Changing a nanobody against a DUF370 domain-containing protein

The target is a DUF370 domain-containing protein, with this sequence: MSRSRELISLGPESLVLRERIVAIVKPDTIPIQRLIRRYDGEGQLIDLTGGGKARAAVITDAGFIILSPLRPKTIAARFLEAGDGMEKEEEK

The starting nanobody, numbered sequentially rather than by an antibody scheme, is: QVQLQESGGGLVQAGGSLRLSCAASGNTSGILFMGWYRQAPGKEREFVAGIDVLGVIDYADSVKGRFTISRDNAKNTVYLQMNSLKPEDTAVYYCAVLRLRSPGDTDTIEYWGQGTQVTVSS

Backbone model:
């Protein structure tokens, strides 16, 4: 039986596959800021803040960093809940 | 706690080469980034090169084509091969490591080495 993929909201009308998330961090250190610029320079930065304050940086294994207006712990809570129960024992 | 041990600095003539290494030990799980920064007297610390958790490599424009960063994951060690050195590369070079505070945490911790002096004479 194929399992459904879990999606996590990173802001209004913005979803990411849970399985693609490597880390959810505050974008507030010198190394993180350099990393964000590196991905931006390659067209691999998705900015969901609409020009506002980025509260979280979501590092994905799909080659993108996503900036979100949501706090990192808010996204982490959604990550944990999505993983906890969405597709377990759907018929077998 | 992460412990960083840097080595490989020294004095070299312009056009020469040096290889820096930085070995991370202790609690090394959750490393998101390893790399090098440098600071010349009277200047701000600036990025040189780095590798992230996905293996994406980045260089400052001033060193691109001359410096090569690499990593040995088994040893948690990052290397900086510096070729075609110029007097303006003279600086203290610092290893930097960023890691998650614990698995599943959203907080990070930065670790910086004590620095190794690189001096390039003309």
């Amino acid at each position: 039986m194929s399992r459904s993929r879990e999606l996590i909201s990173l802001g209004p009308e913005s979803l990411v596959l849970r399985e693609r998330i490597v880390a959810i961090v505050k974008p507030d250190t010198i190394p993180i800021q350099r990393l964000i610029r590196r991905y931006d320079g390659e067209g691999q930065l998705i900015d969901l803040t609409g020009g506002g304050k980025a509260r979280a940086a979501v590092i994905t294994d799909a080659g993108f960093i996503i900036l979100s207006p949501l706090r990192p712990k808010t996204i982490a809570a959604r990550f944990l809940e999505a993983g906890d129960g969405m597709e377990k024992e759907e018929e077998k | 706690q992460v412990q960083l041990q840097e080595s490989g600095g020294g004095l070299v003539q312009a056009g020469g080469s040096l290889r820096l290494s930085c070995a991370a030990s202790g609690n090394t799980s959750g490393i998101l980034f390893m790399g090098w920064y440098r600071q010349a007297p009277g200047k701000e610390r600036e990025f040189v090169a780095g590798i992230d958790v996905l293996g994406v490599i980045d260089y400052a424009d001033s060193v691109k084509g001359r410096f090569t960063i690499s990593r040995d994951n088994a040893k948690n060690t990052v290397y900086l091969q510096m070729n075609s050195l110029k007097p303006e590369d003279t600086a203290v070079y610092y290893c930097a490591v960023l890691r998650l505070r614990s698995p599943g945490d959203t907080d990070t911790i930065e670790y910086w080495g004590q620095g190794t002096q690189v001096t390039v004479s003309s």

Every structure and every effect on binding described here is a computer prediction, not a measurement.

The first variant, L54G with I57T and T108L, is predicted to destabilize the complex severely. In the starting design, L54 in CDR2 rests against target D61, the I57 backbone hydrogen-bonds to target R38, and T108 in CDR3 lies on target V25. Glycine removes the leucine's packing surface, which may matter, but the variant has no reliable pose to inspect.

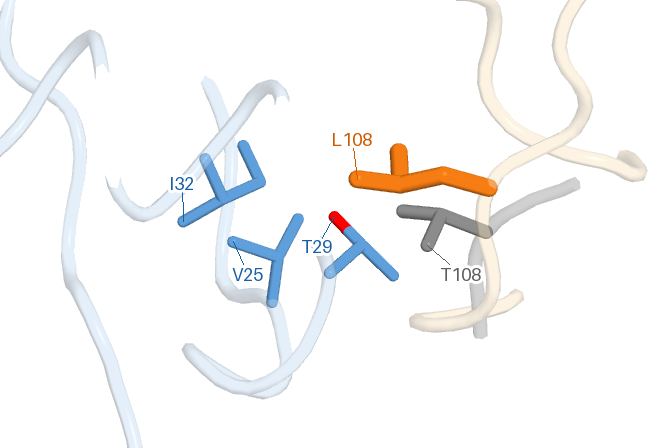
T108L beside target V25, T29 and I32, with the old side chain gray, the new one orange and target residues blue. Each close-up shows one of several predicted models, with close polar atoms joined by dashes; only those that persist from model to model count as bonds in the text.

D105Y, T108S and E110H, all in CDR3, are expected to hurt badly. Originally D105 only grazes target I24, while E110 leans on target P31. Serine lacks the methyl group that threonine can offer target V25, a possible cost, though the new side chains cannot be placed with confidence.

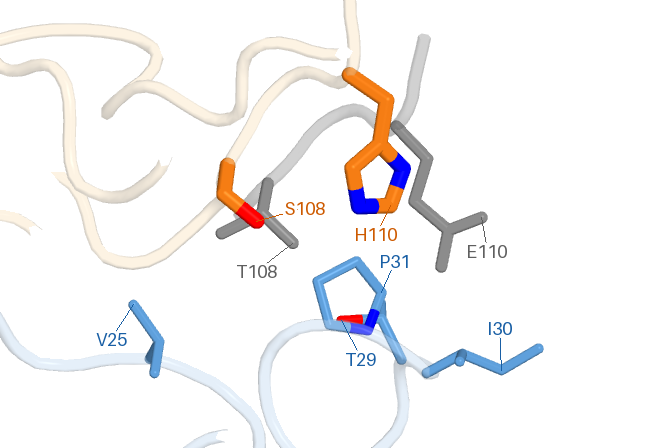
E110H and T108S near target V25, T29, I30 and P31.

Pairing T106A with E110Y is expected to reduce affinity. T106 sits against target I24 and P72, and alanine has less surface to offer them, while tyrosine brings a bulky ring to the position facing target P31. The binding mode becomes uncertain, and either change could be responsible.

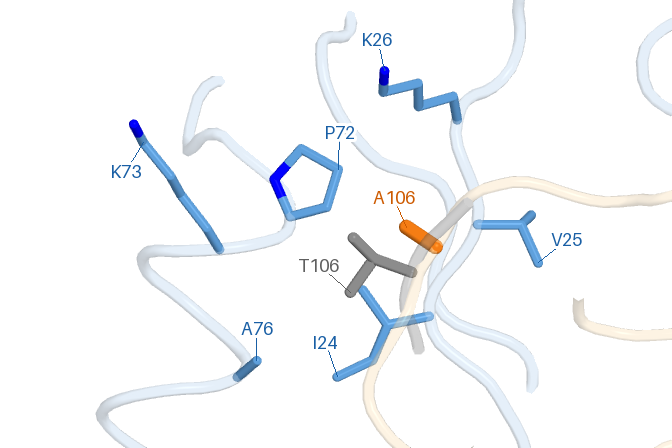
T106A with target I24, P72 and their neighbors.

A variant carrying D52N, V53L and T106S is predicted to destabilize the complex. In CDR2, D52 touches target L35 and hydrogen-bonds to target Y39, and V53 meets target V22. The changes are conservative, removing a charge, adding a carbon and trimming a methyl, yet no dependable arrangement emerges to explain the loss.

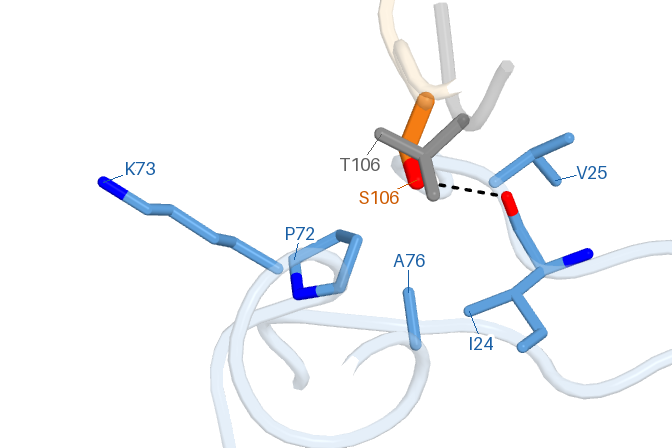
T106S near target I24, V25, P72, K73 and A76.

With D58E and T108V, affinity is expected to fall sharply. D58 in CDR2 forms salt bridges with target R34 and R38, both on a helix. Glutamate keeps the charge but carries it farther out, and valine keeps threonine's shape without its hydroxyl. Reach or polarity may matter, but the pose is too uncertain to tell.

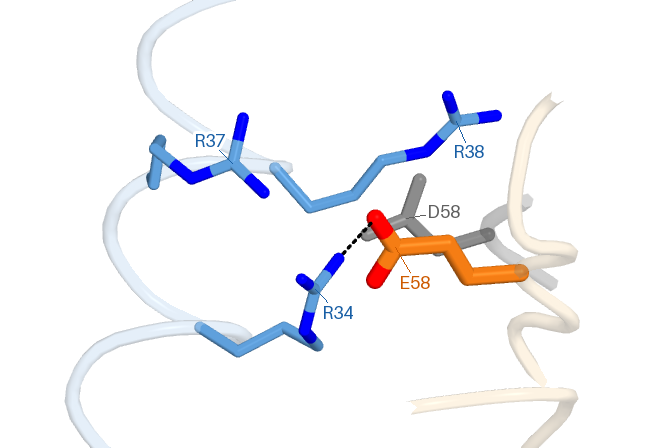
D58E facing target R34, R37 and R38.

The CDR3 combination D107W, T108I and E110L is expected to hurt a great deal. D107 only brushes target K26, and its two companions cover target V25 and P31. Hydrophobic replacements might seem suited to those last two residues, but they also strip the loop of acidic groups, and the modelled nanobody finds no convincing position.

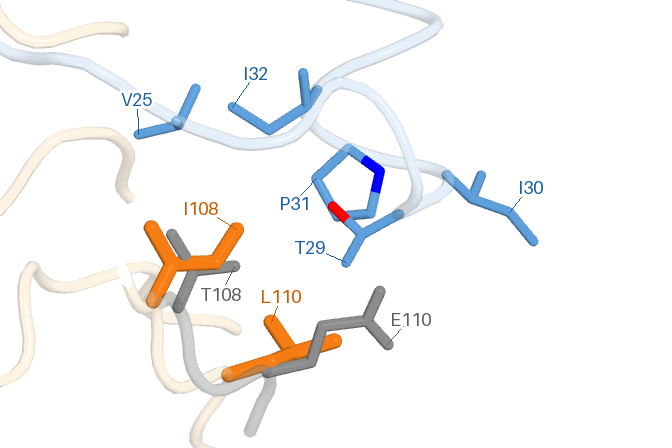
T108I and E110L beside target V25, P31 and nearby residues.

L54Y together with E110D is predicted to destabilize the complex strongly. A large aromatic ring replaces the leucine against target D61, and a shorter acid replaces the glutamate against target P31. Crowding or lost reach is conceivable, though neither can be checked without a trustworthy pose.

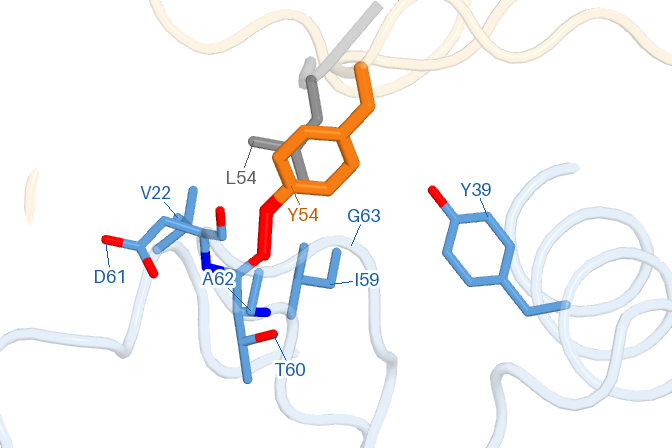
L54Y near target V22, Y39 and the stretch from I59 to G63.

A large drop in affinity is expected for D52N, T106E and E110V. These alter the residue bonded to target Y39, put a charge where threonine met nonpolar target I24 and P72, and remove the acid beside target P31. Burying a carboxylate is generally costly, but where this one ends up is unresolved.

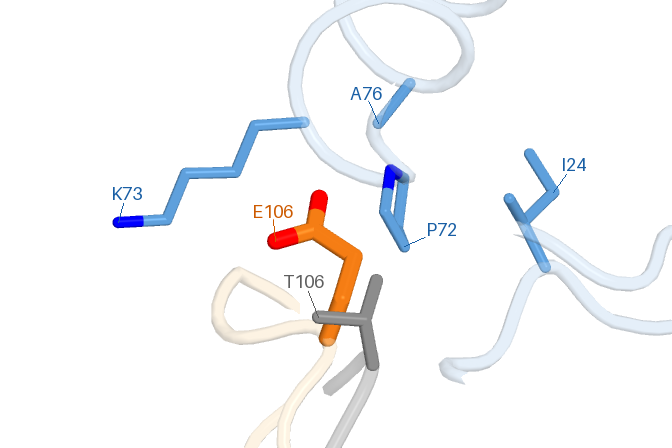
T106E among target I24, P72, K73 and A76.

G30N, T108L and E110Q are collectively expected to hurt. G30 in CDR1 has no consistent contact with the target, while the other changes enlarge the residue on target V25 and neutralize the one on target P31. The placement is again unreliable, leaving the cause open.

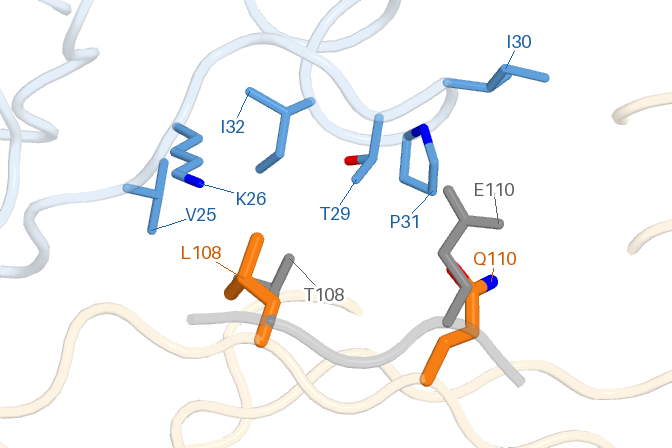
T108L and E110Q near target V25, K26 and T29 through I32.

Combining L54W and T106R is predicted to weaken binding greatly. Both are much larger than the residues that met target D61, I24 and P72, and arginine could bring positive charge near target K73. Those are only possibilities, as no clear binding mode is found. The starting sequence is still the working design.

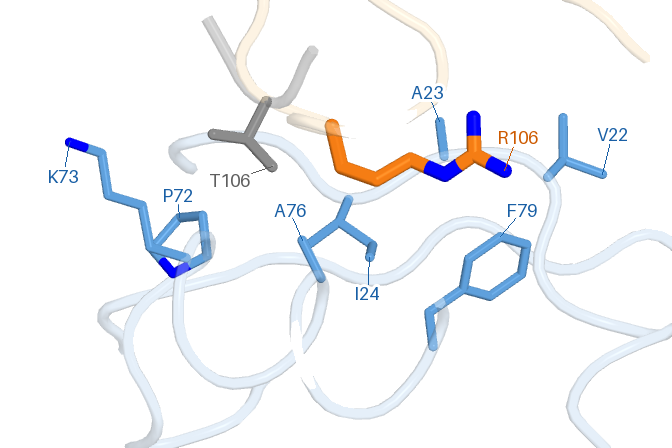
T106R with target I24, P72, K73 and surrounding residues.

F33Y with D52F is predicted to stabilize the complex substantially, and this variant becomes the working design. Position 33 in CDR1, previously without a steady contact, now lies against target P31. F52 gives up the aspartate's hydrogen bond to target Y39 but covers both P31 and L35. Aromatic rings stack well on proline, so this helical patch seems to prefer a broad nonpolar face to a small polar group, although the changes are not separated here. The rest of CDR2 gains packing too, with V53 on target I59, L54 on target V22 and V56 on target L35, while E110 leaves target P31.

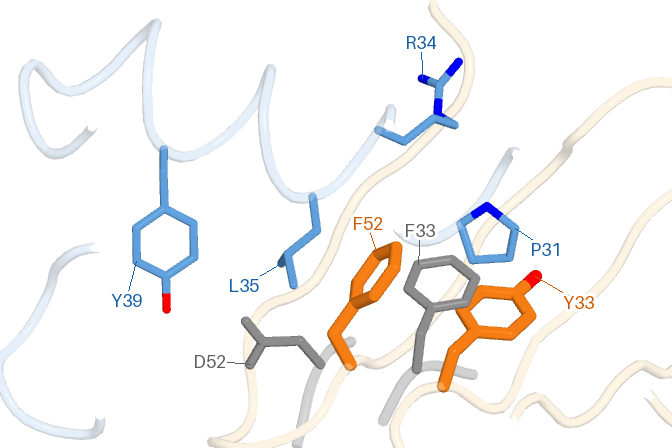
D52F and F33Y with target P31, R34, L35 and Y39.

G30N, Y33F and I109Y are expected to enhance affinity further and are carried forward. Position 33 returns to phenylalanine and still rests on target P31, so that contact needs no hydroxyl. This points toward F52 as the main source of the previous gain. Neither position 30 nor position 109 in CDR3 holds a steady target contact before or after, so the contacts do not explain this improvement.

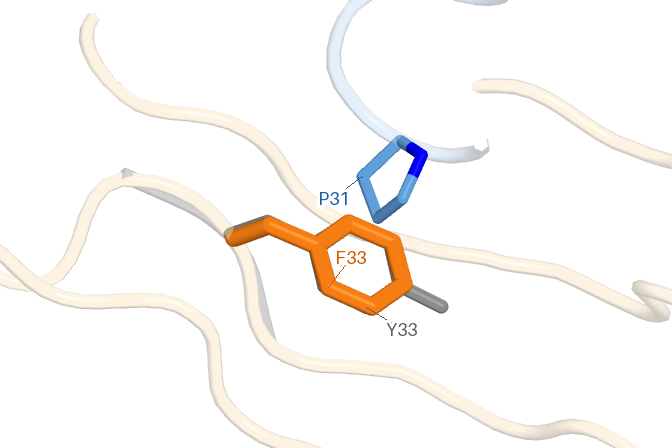
Y33F against target P31.

In CDR3, L100V, T106Y and D107E are together expected to help, and they join the working design. Y106 trades threonine's contact with target I24 for one with K73, while keeping P72. Its ring plausibly suits the proline and the hydrocarbon stretch of the lysine better than the small or charged residues tried earlier, though those came in a different background. V100 still skims target V25 but no longer A23, and position 107 stays clear of the target. Elsewhere, binder L32 settles on target A23 and binder P103 on target F79, so the benefit may be shared.

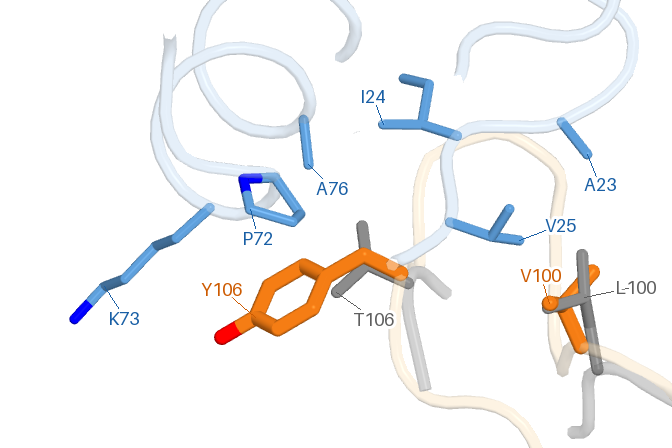
T106Y and L100V near target A23, I24, V25, P72, K73 and A76.

Introducing I57Y and G104K is expected to reduce affinity relative to that design. Y57 keeps the hydrogen bond to target R38, as befits a backbone interaction. G104 in CDR3 makes only glancing contact with target A76, F79 and L80, whereas lysine lies against F79 and L80. However, V53 loses target I59. The added bulk may shift the nanobody enough to cost packing elsewhere.

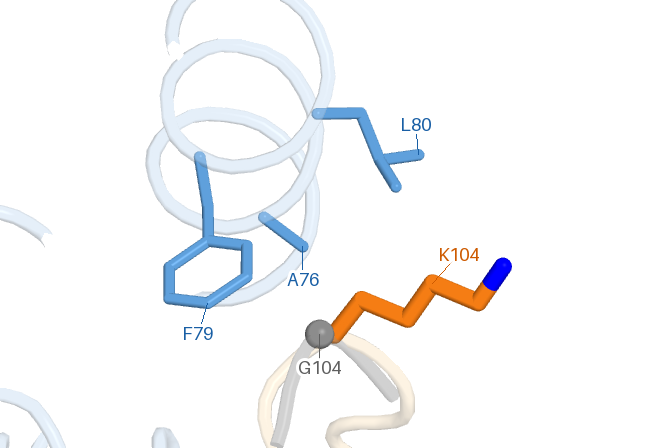
G104K beside target A76, F79 and L80.

The variant with F52L and G104F is predicted to destabilize the complex. L52 still reaches target P31 and L35, and F104 covers target F79 and L80. Binder L98 gains target T29, and P103 forms a backbone hydrogen bond with target I24. Against that, L32 loses target A23, framework Y37 loses target I30, and L54 loses target V22. With both lysine and phenylalanine at 104, local gains accompany distant losses, suggesting that glycine's small size or flexibility helps the nanobody sit properly. Neither change was tried alone, and the smaller residue at 52 may also contribute.

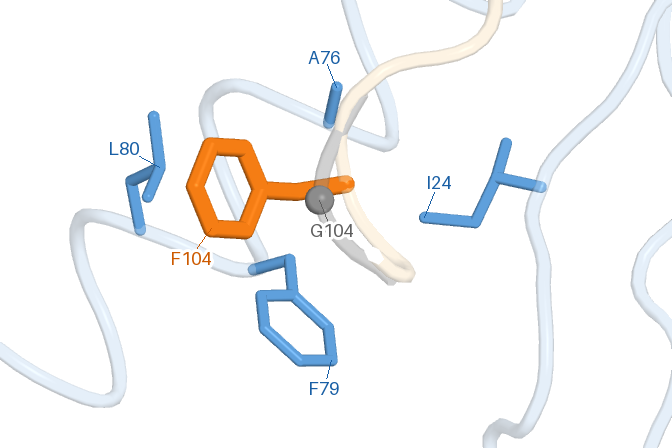
G104F near target I24, A76, F79 and L80.

L32I, F52K and P103L are expected to hurt severely. The original residues meet target A23, the P31 and L35 patch, and F79, respectively. Lysine would put a positive charge on a nonpolar patch close to target R34 and R38, and losing proline could loosen CDR3. Both are inferences, since the variant cannot be positioned reliably.

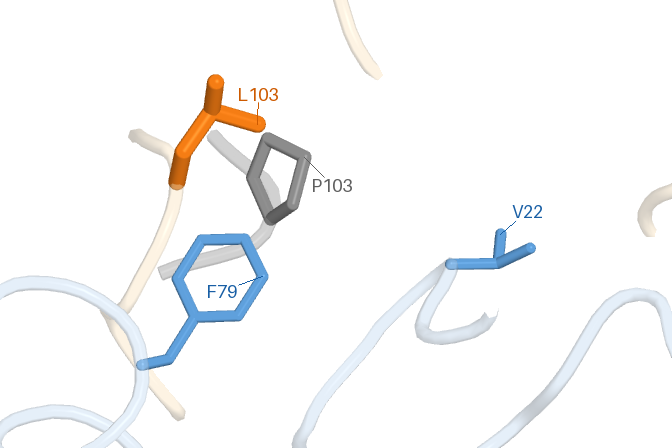
P103L near target V22 and F79, with the variant laid onto the earlier design's pose.

The best design overall is therefore the working design, which carries G30N, D52F, L100V, T106Y, D107E and I109Y. It has a confidently modelled interface and is predicted to bind far better than the start. Its sequence is: QVQLQESGGGLVQAGGSLRLSCAASGNTSNILFMGWYRQAPGKEREFVAGIFVLGVIDYADSVKGRFTISRDNAKNTVYLQMNSLKPEDTAVYYCAVLRVRSPGDYETYEYWGQGTQVTVSS

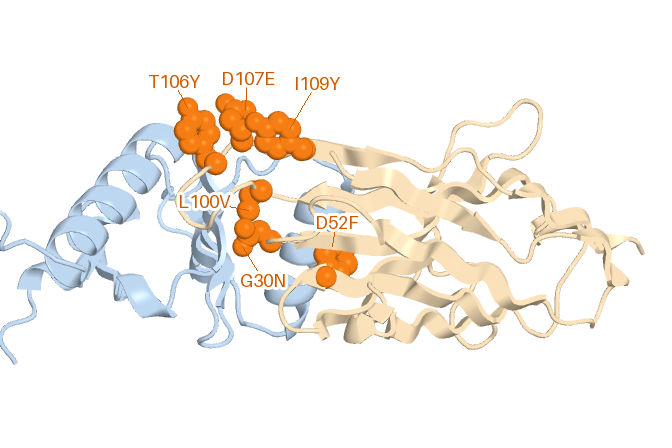
The final complex, with the target pale blue, the binder pale orange and side chains that differ from the start as orange spheres.

For this target, the predictions favor nonpolar coverage of the helix around P31, I32 and L35, provided by binder F33, F52, V56 and L98, with an aromatic residue at 52 the best-supported choice. Framework Y37 and F47 extend that coverage to target I30 and R34. The target's arginines are met by a short acid at binder 58, salt-bridged to R34, and by backbone hydrogen bonds from binder I57 to R38 and Y59 to R34.

Along the target's strands, the favored side chains are modest in size: binder L32 on A23, V53 on I59, L54 on V22 and neighboring D61, and T108 on V25. CDR3 completes the interface with an aromatic Y106 on target P72 and K73, and P103 on target F79. The predictions argue against charge at binder 52 or 106, a bulky side chain at 104, and replacing L54 or T108, though all of these were judged alongside other changes. They also discourage gaining a local contact at the expense of packing across the rest of the interface.